The binder covered a surface of an actinomycete TfuA-like protein made up of a short strand and the loops around it, with exposed backbone available for hydrogen bonding next to a patch of aromatic side chains. All structures and binding changes here were computed rather than measured, and reflect how a structure prediction model rated each variant's interface.

Target sequence: MTRPPGFAPVHLYVGPTGHGLPAELLHQDGVQLQPPARRGHIHALVTCEPPGHIALVDGRYDDVPAVGHRELLDALAAGWTVTGLGSIGALRAAELHPHGMTGYGQVFTHLLTAEAPDDEVALLHGPAPDYRPITEALVDLRAFAEHLTQADVLERDQAAETIRLLAGRWFGNRSQPAFIDAVRTTAGDAAAATARAHLPRLPGLRVKTQDLRDYLTERPWTRQPTPSRSCPPTVAAGPSSTTITPRSAC

Starting minibinder, 68 residues: MKIYITMPPISYDPNGKPIYRLSIFEVDDDGERTIIESFEGTDERALFREALEYIAENDLKPNFYASI

Co-folded model of the target and the binder:
Amino acid sequence: MTRPPGFAPVHLYVGPTGHGLPAELLHQDGVQLQPPARRGHIHALVTCEPPGHIALVDGRYDDVPAVGHRELLDALAAGWTVTGLGSIGALRAAELHPHGMTGYGQVFTHLLTAEAPDDEVALLHGPAPDYRPITEALVDLRAFAEHLTQADVLERDQAAETIRLLAGRWFGNRSQPAFIDAVRTTAGDAAAATARAHLPRLPGLRVKTQDLRDYLTERPWTRQPTPSRSCPPTVAAGPSSTTITPRSAC
Amino acid sequence: MKIYITMPPISYDPNGKPIYRLSIFEVDDDGERTIIESFEGTDERALFREALEYIAENDLKPNFYASI
Repeated sequence: MTRPPGFAPVHLYVGPTGHGLPAELLHQDGVQLQPPARRGHIHALVTCEPPGHIALVDGRYDDVPAVGHRELLDALAAGWTVTGLGSIGALRAAELHPHGMTGYGQVFTHLLTAEAPDDEVALLHGPAPDYRPITEALVDLRAFAEHLTQADVLERDQAAETIRLLAGRWFGNRSQPAFIDAVRTTAGDAAAATARAHLPRLPGLRVKTQDLRDYLTERPWTRQPTPSRSCPPTVAAGPSSTTITPRSAC
Repeated sequence: MKIYITMPPISYDPNGKPIYRLSIFEVDDDGERTIIESFEGTDERALFREALEYIAENDLKPNFYASI
């Protein structure tokens, strides 16, 4: 490698979490923008590129299971830095931070410290390139419910019950209308009408997108050293990868 | 052709549990909806999977995706 340390790009896997962000932020120098990751995409990257930085944000959820733990662990063992934020990346970081995966932001902190359903960060959305949200991730609905509590639209018990009703639903039914219906059930018609009037504030309250904006603004990968592909950290008595990753046209 | 889905509750079983109908439909250039296929059940995730399988088997182009 002839590049100075810290010059490696970050491979950013993002979809709906990036919706509404400025194009220049997503396409800035040093960022290689990728669609939402599918199982096997991280493995393919690691086999085709020299070690650099991976930022996992969004993953596809139409294949079950989603982006797997093994391919993330293999990337770490091959010398990549792996950061998770905003969506499945935050979930995987909460699960794998003892193994060297780095978490970033509010969603990661939430998933690390609170009990949340497996689909906390999942949503339905439109096609690339805008990935317009059709439903809302539960973590973002929690932020909106907190906003409504701070605005005295909901009492704390009502906000908690509203979220409990939505958490009991499949993620594909967690739309803005479904949220308003849950408010109506828990707090009545007047609260529901007021909550509906606050819906224009919801996009700015999406903590998933706030985390990604902060990550792309602060550029923390530029301060991480780019390890060589053959320099694993000091390893306790666990297994290690010894596979040489071939380089081929990708 | 753009393919969409809906999955509202349409009734409730004797215990009050919702019964959903997932409909796959298309919208033409005039905004008219045509139902292509429907499935009913109480398991939302199973219904969604069934819809994705139908869409794939029939080479339809969905205008929605799931991410996590």

The binder's last strand, Tyr65 to Ile68, made backbone hydrogen bonds with target Gly59, Tyr61, Ile88, Leu123 and His125. Binder helix residues Glu44 and Phe48, along with loop residue Met7, gathered around target Trp170. Each mutant was compared with its parent, the best design up to that point.

## Mutant 1

With Glu44→Asp/Leu52→Phe/Ser67→Asp, predicted affinity fell sharply. In the parent's helix, Glu44 had hydrogen-bonded to target Trp170 and Asn173, and Leu52 had rested against target Asp62. On the last strand, Ser67 had hydrogen-bonded to target His125. The mutant could not be placed reliably, so the shorter reach at 44, the bulk at 52 and the charge at 67 all remained possible causes.

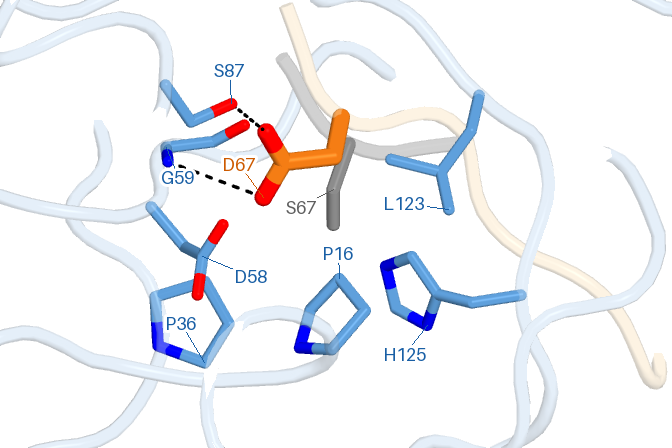
Ser67→Asp is shown with the old side chain in gray, the new one in orange, and target residues including Pro16, Asp58 and His125 in blue. Here and below, any dashes link polar atoms that lie close in one sampled model; the text follows the consensus of the predictions, so the two can differ.

## Mutant 2

Ile36→Leu was predicted to be harmless, with no clear gain. Neither side chain made lasting contact with the target from the binder's fourth strand, which fit the small effect of exchanging such similar residues. The parent was retained.

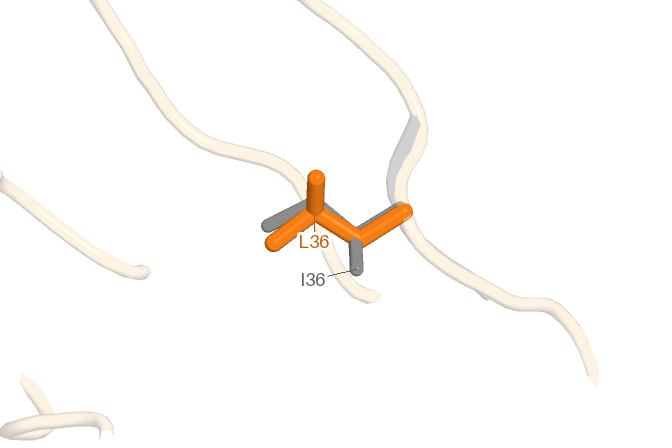
Ile36→Leu is shown with the old binder overlaid on the new pose and no target residue near enough to draw.

## Mutant 3

Arg49→Leu/Ser67→Asp/Ile68→Leu was expected to hurt badly. Helix residue Arg49 had no stable partner on the target, but Ser67 had lain against target Pro16 and His125, and Ile68 had nestled among target Tyr61, Ile88 and Ala122. No trustworthy complex emerged. The two strand swaps were the likelier causes, since they changed charge and shape at closely packed sites.

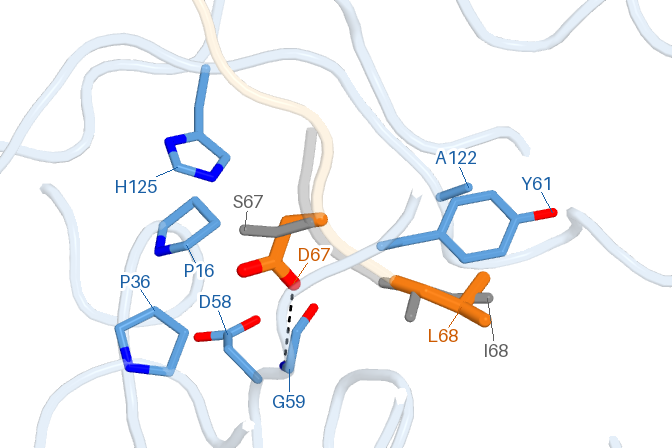
Ile68→Leu and Ser67→Asp are shown with target Pro16, Asp58, Tyr61, Ala122 and His125.

## Mutant 4

Ile5→Phe raised predicted affinity. Ile5, on the binder's first strand, had made no steady contact, whereas the longer phenylalanine reached target Leu124. This new hydrophobic contact plausibly explained the gain. Elsewhere, binder Glu44 traded its hydrogen bond to the target's Trp170 backbone for a salt bridge with target Arg169, and binder Arg45 lost its hydrogen bond to target Tyr61. This mutant became the parent.

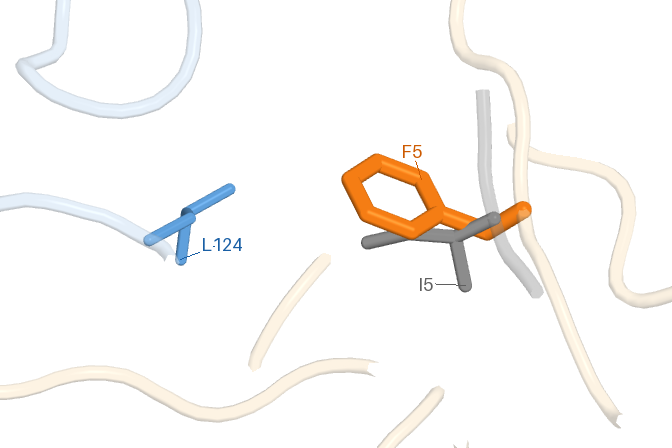
Ile5→Phe is shown beside target Leu124.

## Mutant 5

After Phe48→Lys, predicted affinity was far lower. The helix's phenyl ring had lain against target Leu124 and Trp170, and the mutant had no dependable binding pose. A flexible, charged side chain was probably a poor substitute on this nonpolar patch.

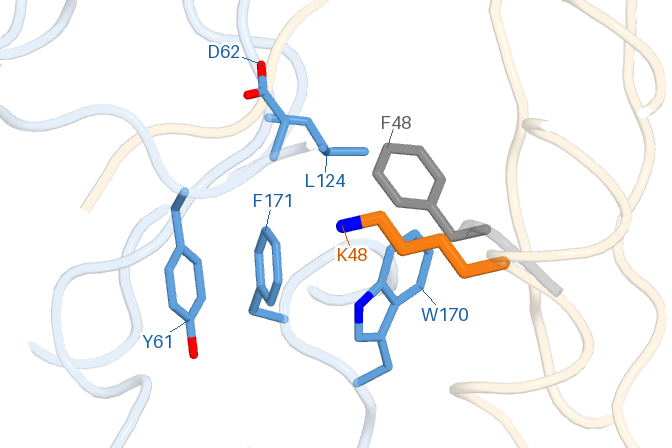
Phe48→Lys is shown among target Tyr61, Asp62, Leu124, Trp170 and Phe171.

## Mutant 6

Phe48→Met/Arg49→Met/Phe64→Pro was predicted to be very harmful. The new contacts were too uncertain to read. Methionine removed the ring that had met target Leu124 and Trp170, while binder Arg49 had no steady contact to lose. Phe64 had only grazed target His125 and Ile134, but a proline there may have distorted the loop leading into the last strand. No single swap could be blamed.

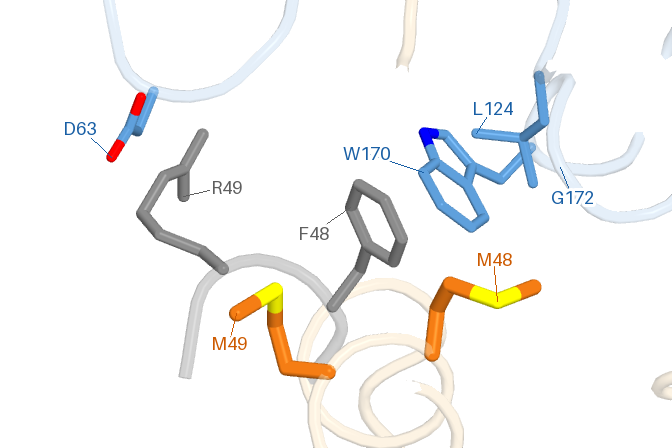
Phe48→Met and Arg49→Met are shown with target Asp63, Leu124, Trp170 and Gly172.

## Mutant 7

Glu53→His/Phe64→Leu/Tyr65→Leu decreased predicted affinity greatly. His53, on the helix, merely brushed target Asp63. Leu65 kept the backbone hydrogen bond to target His125 and touched target Arg60 in place of Gly126. Leu64 settled against target Leu124 and Ile134, while binder Phe5 and Phe48 both lost contact with that target leucine, suggesting that the new contact displaced more useful ones. Binder Arg45 also came close to target Arg174, a possible repulsion.

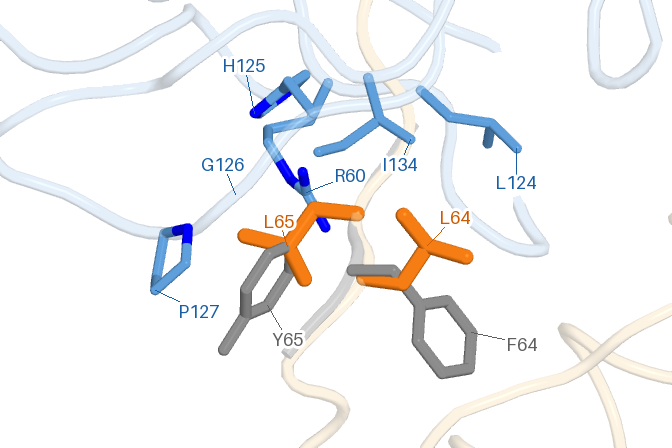
Tyr65→Leu and Phe64→Leu are shown with target Arg60, Leu124, His125, Pro127 and Ile134.

## Mutant 8

For Phe64→Trp/Tyr65→Arg/Ser67→Asn, predicted affinity dropped steeply. The swaps enlarged the loop residue at 64, removed the ring lying along target His125, Gly126 and Pro127, and put a bigger side chain beside target Pro16. Any of these might have unseated the last strand, but without a reliable pose the cause stayed open.

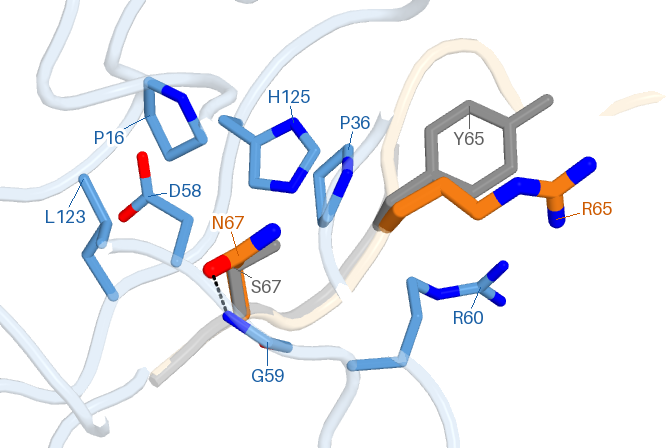
Ser67→Asn and Tyr65→Arg are shown with target Pro16, Asp58, Arg60, Leu123 and His125.

## Mutant 9

Glu53→Tyr/Tyr65→Leu/Ile68→Val lowered predicted affinity. Tyr53 scarcely reached target Asp63, and Leu65 again lay against target Arg60, His125 and Pro127. The shorter Val68 still touched target Tyr61, Ile88 and Ala122 but lost the backbone hydrogen bond to Ile88. The salt bridge from binder Glu44 to target Arg169 also disappeared. A looser fit at the end of the strand may have contributed, though that swap was not isolated.

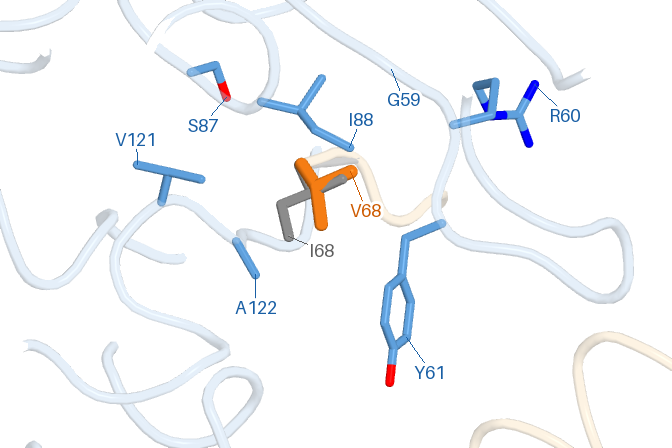
Ile68→Val is shown among target Gly59, Tyr61, Ser87, Ile88 and Ala122.

## Mutant 10

Met7→Arg/Arg49→Ile/Asn63→Thr was expected to hurt severely. Of the old residues, only Met7 had been firmly engaged, against target Trp170. Loop residue Asn63 had skimmed the target around His125, and Arg49 had made no lasting contact. Putting a charge in place of methionine was therefore a reasonable suspect, although the mutant's placement was too uncertain to confirm it.

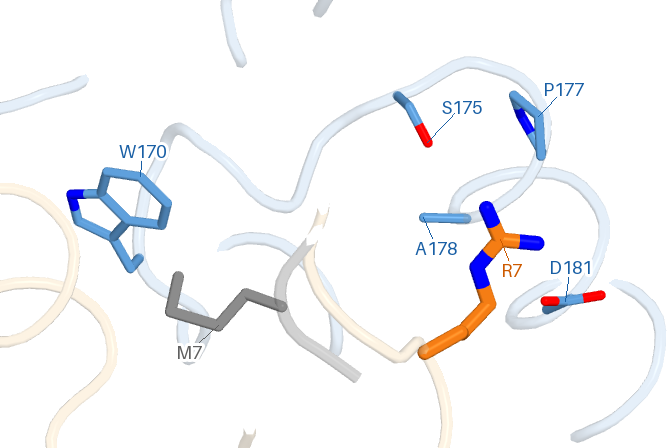
Met7→Arg is shown on the parent's pose, with target Trp170, Ser175, Pro177, Ala178 and Asp181.

## Mutant 11

With Tyr20→Phe/Arg45→Lys/Phe48→Tyr, predicted affinity rose. On the third strand, Phe20 rested against target Arg169, which the tyrosine had hardly touched. Lys45 and Tyr48 both kept the helix against target Trp170, although Tyr48 gave up target Leu124. Binder Met7 gained a backbone hydrogen bond to target Asn173, and binder Glu44 regained its bond to the target's Trp170 backbone. Together the swaps seemed to seat the binder better on this loop, and all three were carried forward.

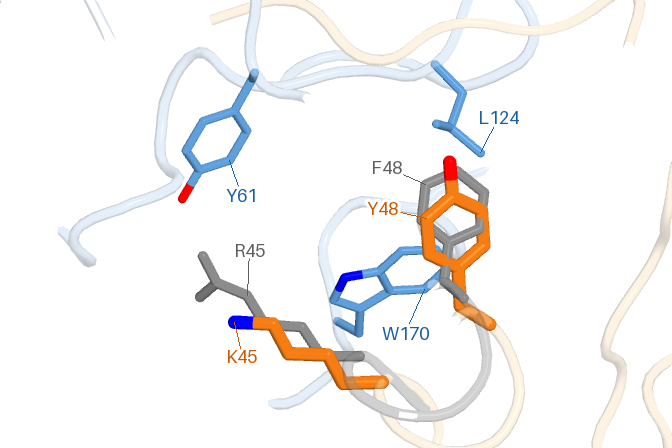
Phe48→Tyr and Arg45→Lys are shown with target Tyr61, Leu124 and Trp170.

## Mutant 12

Ile36→Leu/Glu50→Gln/Tyr54→Trp was predicted to be helpful. Neither strand position 36 nor helix positions 50 and 54 steadily touched the target, before or after, and the only contact change was that binder Asn63 stopped packing against target Pro127. The contacts did not explain the gain. All three swaps passed into the new parent.

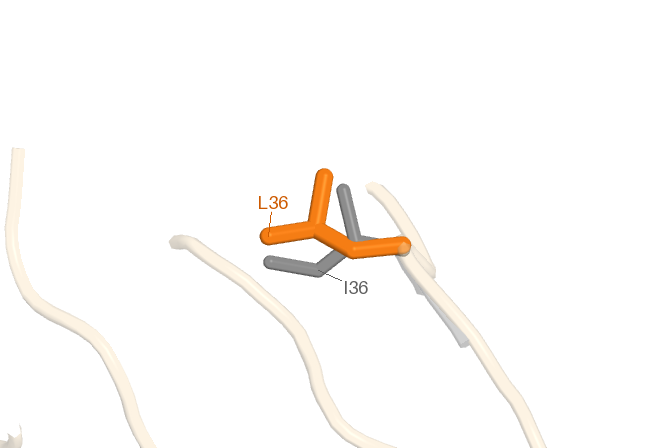
Ile36→Leu is shown with no target residue close enough to draw.

## Mutant 13

Phe64→Ile sent predicted affinity far lower. The loop's phenylalanine had only lightly touched target His125 and Ile134, whereas isoleucine pressed against target Leu124 and Ile134. Meanwhile binder Phe5 lost target Leu124 and Trp170, and binder Met7 stopped packing against target Asn173. A new hydrogen bond from binder Tyr48 to target Asp62 evidently did not compensate. As with leucine, a branched aliphatic residue at 64 appeared to take the target leucine away from Phe5.

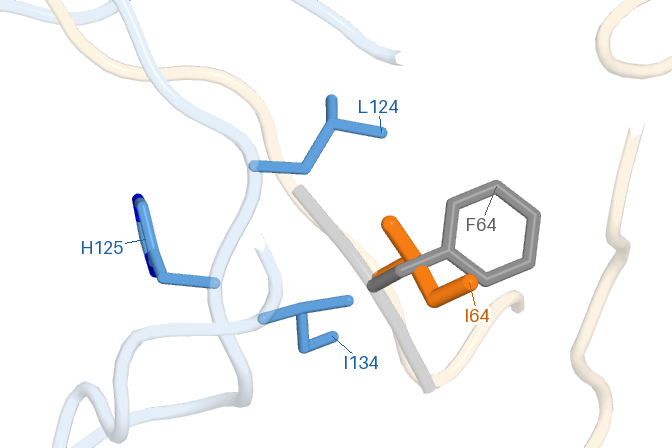
Phe64→Ile is shown with target Leu124, His125 and Ile134.

## Mutant 14

Glu53→Lys left predicted affinity essentially unchanged. This helix position had no persistent target contact with either charge, which probably explained its tolerance. The swap was not kept.

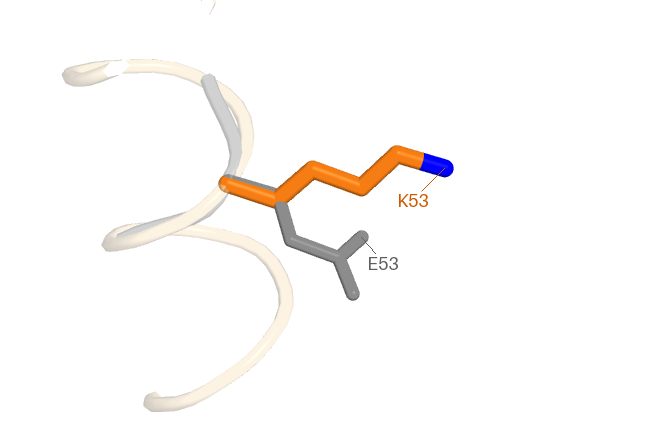
Glu53→Lys is shown with no target residue within drawing range.

## Mutant 15

On its own, Ser67→Asp decreased predicted affinity. Aspartate kept the strand's backbone hydrogen bond to target Leu123, but it lost serine's hydrogen bond to target His125 and sat close to target Asp58. The lost bond and the repulsion between acids likely outweighed new packing between binder Tyr65 and target His125. This swap may also have contributed to the larger losses in mutants 1 and 3.

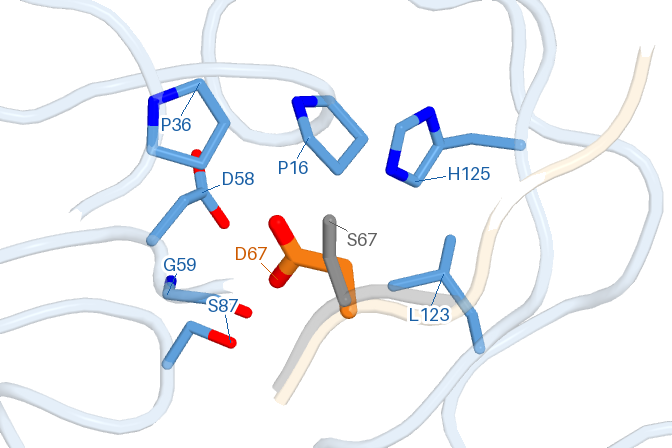
Ser67→Asp is shown among target Pro16, Asp58, Leu123 and His125.

## Mutant 16

Pro14→Ala/Asn63→Gly/Phe64→Ile was predicted to be strongly harmful. Among these loop positions, 14 remained without steady contact and 63 remained marginal. Ile64 again lay against target Leu124 and Ile134, and binder Phe5 again lost target Leu124 and Trp170. Binder Met7 also lost its backbone hydrogen bond to target Asn173. Given mutant 13, the swap at 64 was probably enough to account for the fall.

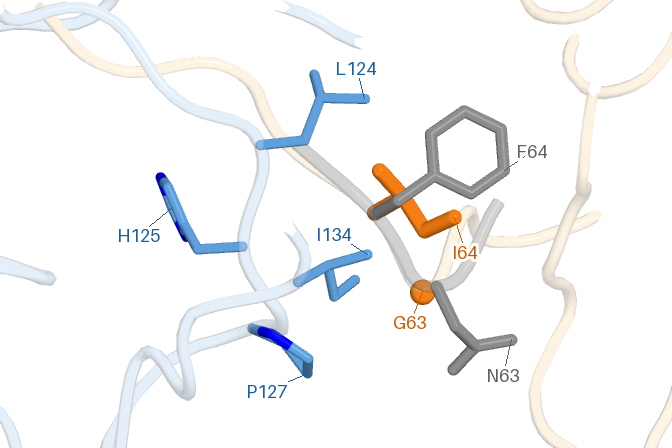
Asn63→Gly and Phe64→Ile are shown with target Leu124, His125, Pro127 and Ile134.

## The resulting design

Mutant 12 was the best overall, with predicted affinity far higher than that of the starting design. It carried Ile5→Phe/Tyr20→Phe/Ile36→Leu/Arg45→Lys/Phe48→Tyr/Glu50→Gln/Tyr54→Trp, and its interface was modelled with confidence.

Final sequence: MKIYFTMPPISYDPNGKPIFRLSIFEVDDDGERTILESFEGTDEKALYRQALEWIAENDLKPNFYASI

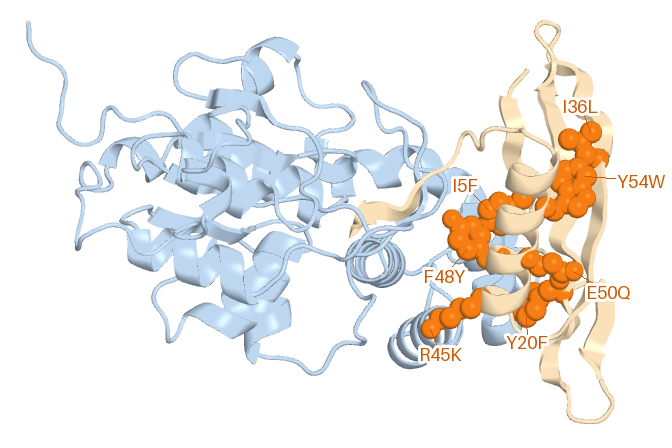
The whole final complex is shown with the target in pale blue, the binder in pale orange, and side chains that differ from the start as orange spheres.

## What the target wanted

The predictions favored a terminal binder strand hydrogen-bonded to the target's backbone. Along it, Tyr65 laid a ring against target Gly126 and Pro127, and the small Ala66 met target Tyr61 and Phe171. Ser67 offered a small, neutral hydrogen-bonding group to target His125, and Ile68 occupied the hydrophobic site formed by target Tyr61, Ile88 and Ala122.

They also favored aromatic and nonpolar packing around target Leu124, Arg169 and Trp170, supplied by binder Phe5, Met7, Phe20 and Tyr48 with support from Lys45. Binder Glu44 added hydrogen bonds to target Trp170 and Asn173. Phenylalanine at 5 was the only gain isolated by a single swap.

The predictions most clearly disfavored lysine at binder position 48, aspartate at 67 beside target Asp58, and isoleucine at 64. Every mutant that replaced Phe64 had far lower predicted affinity, so the predictions favored keeping that ring even though it hardly touched the target.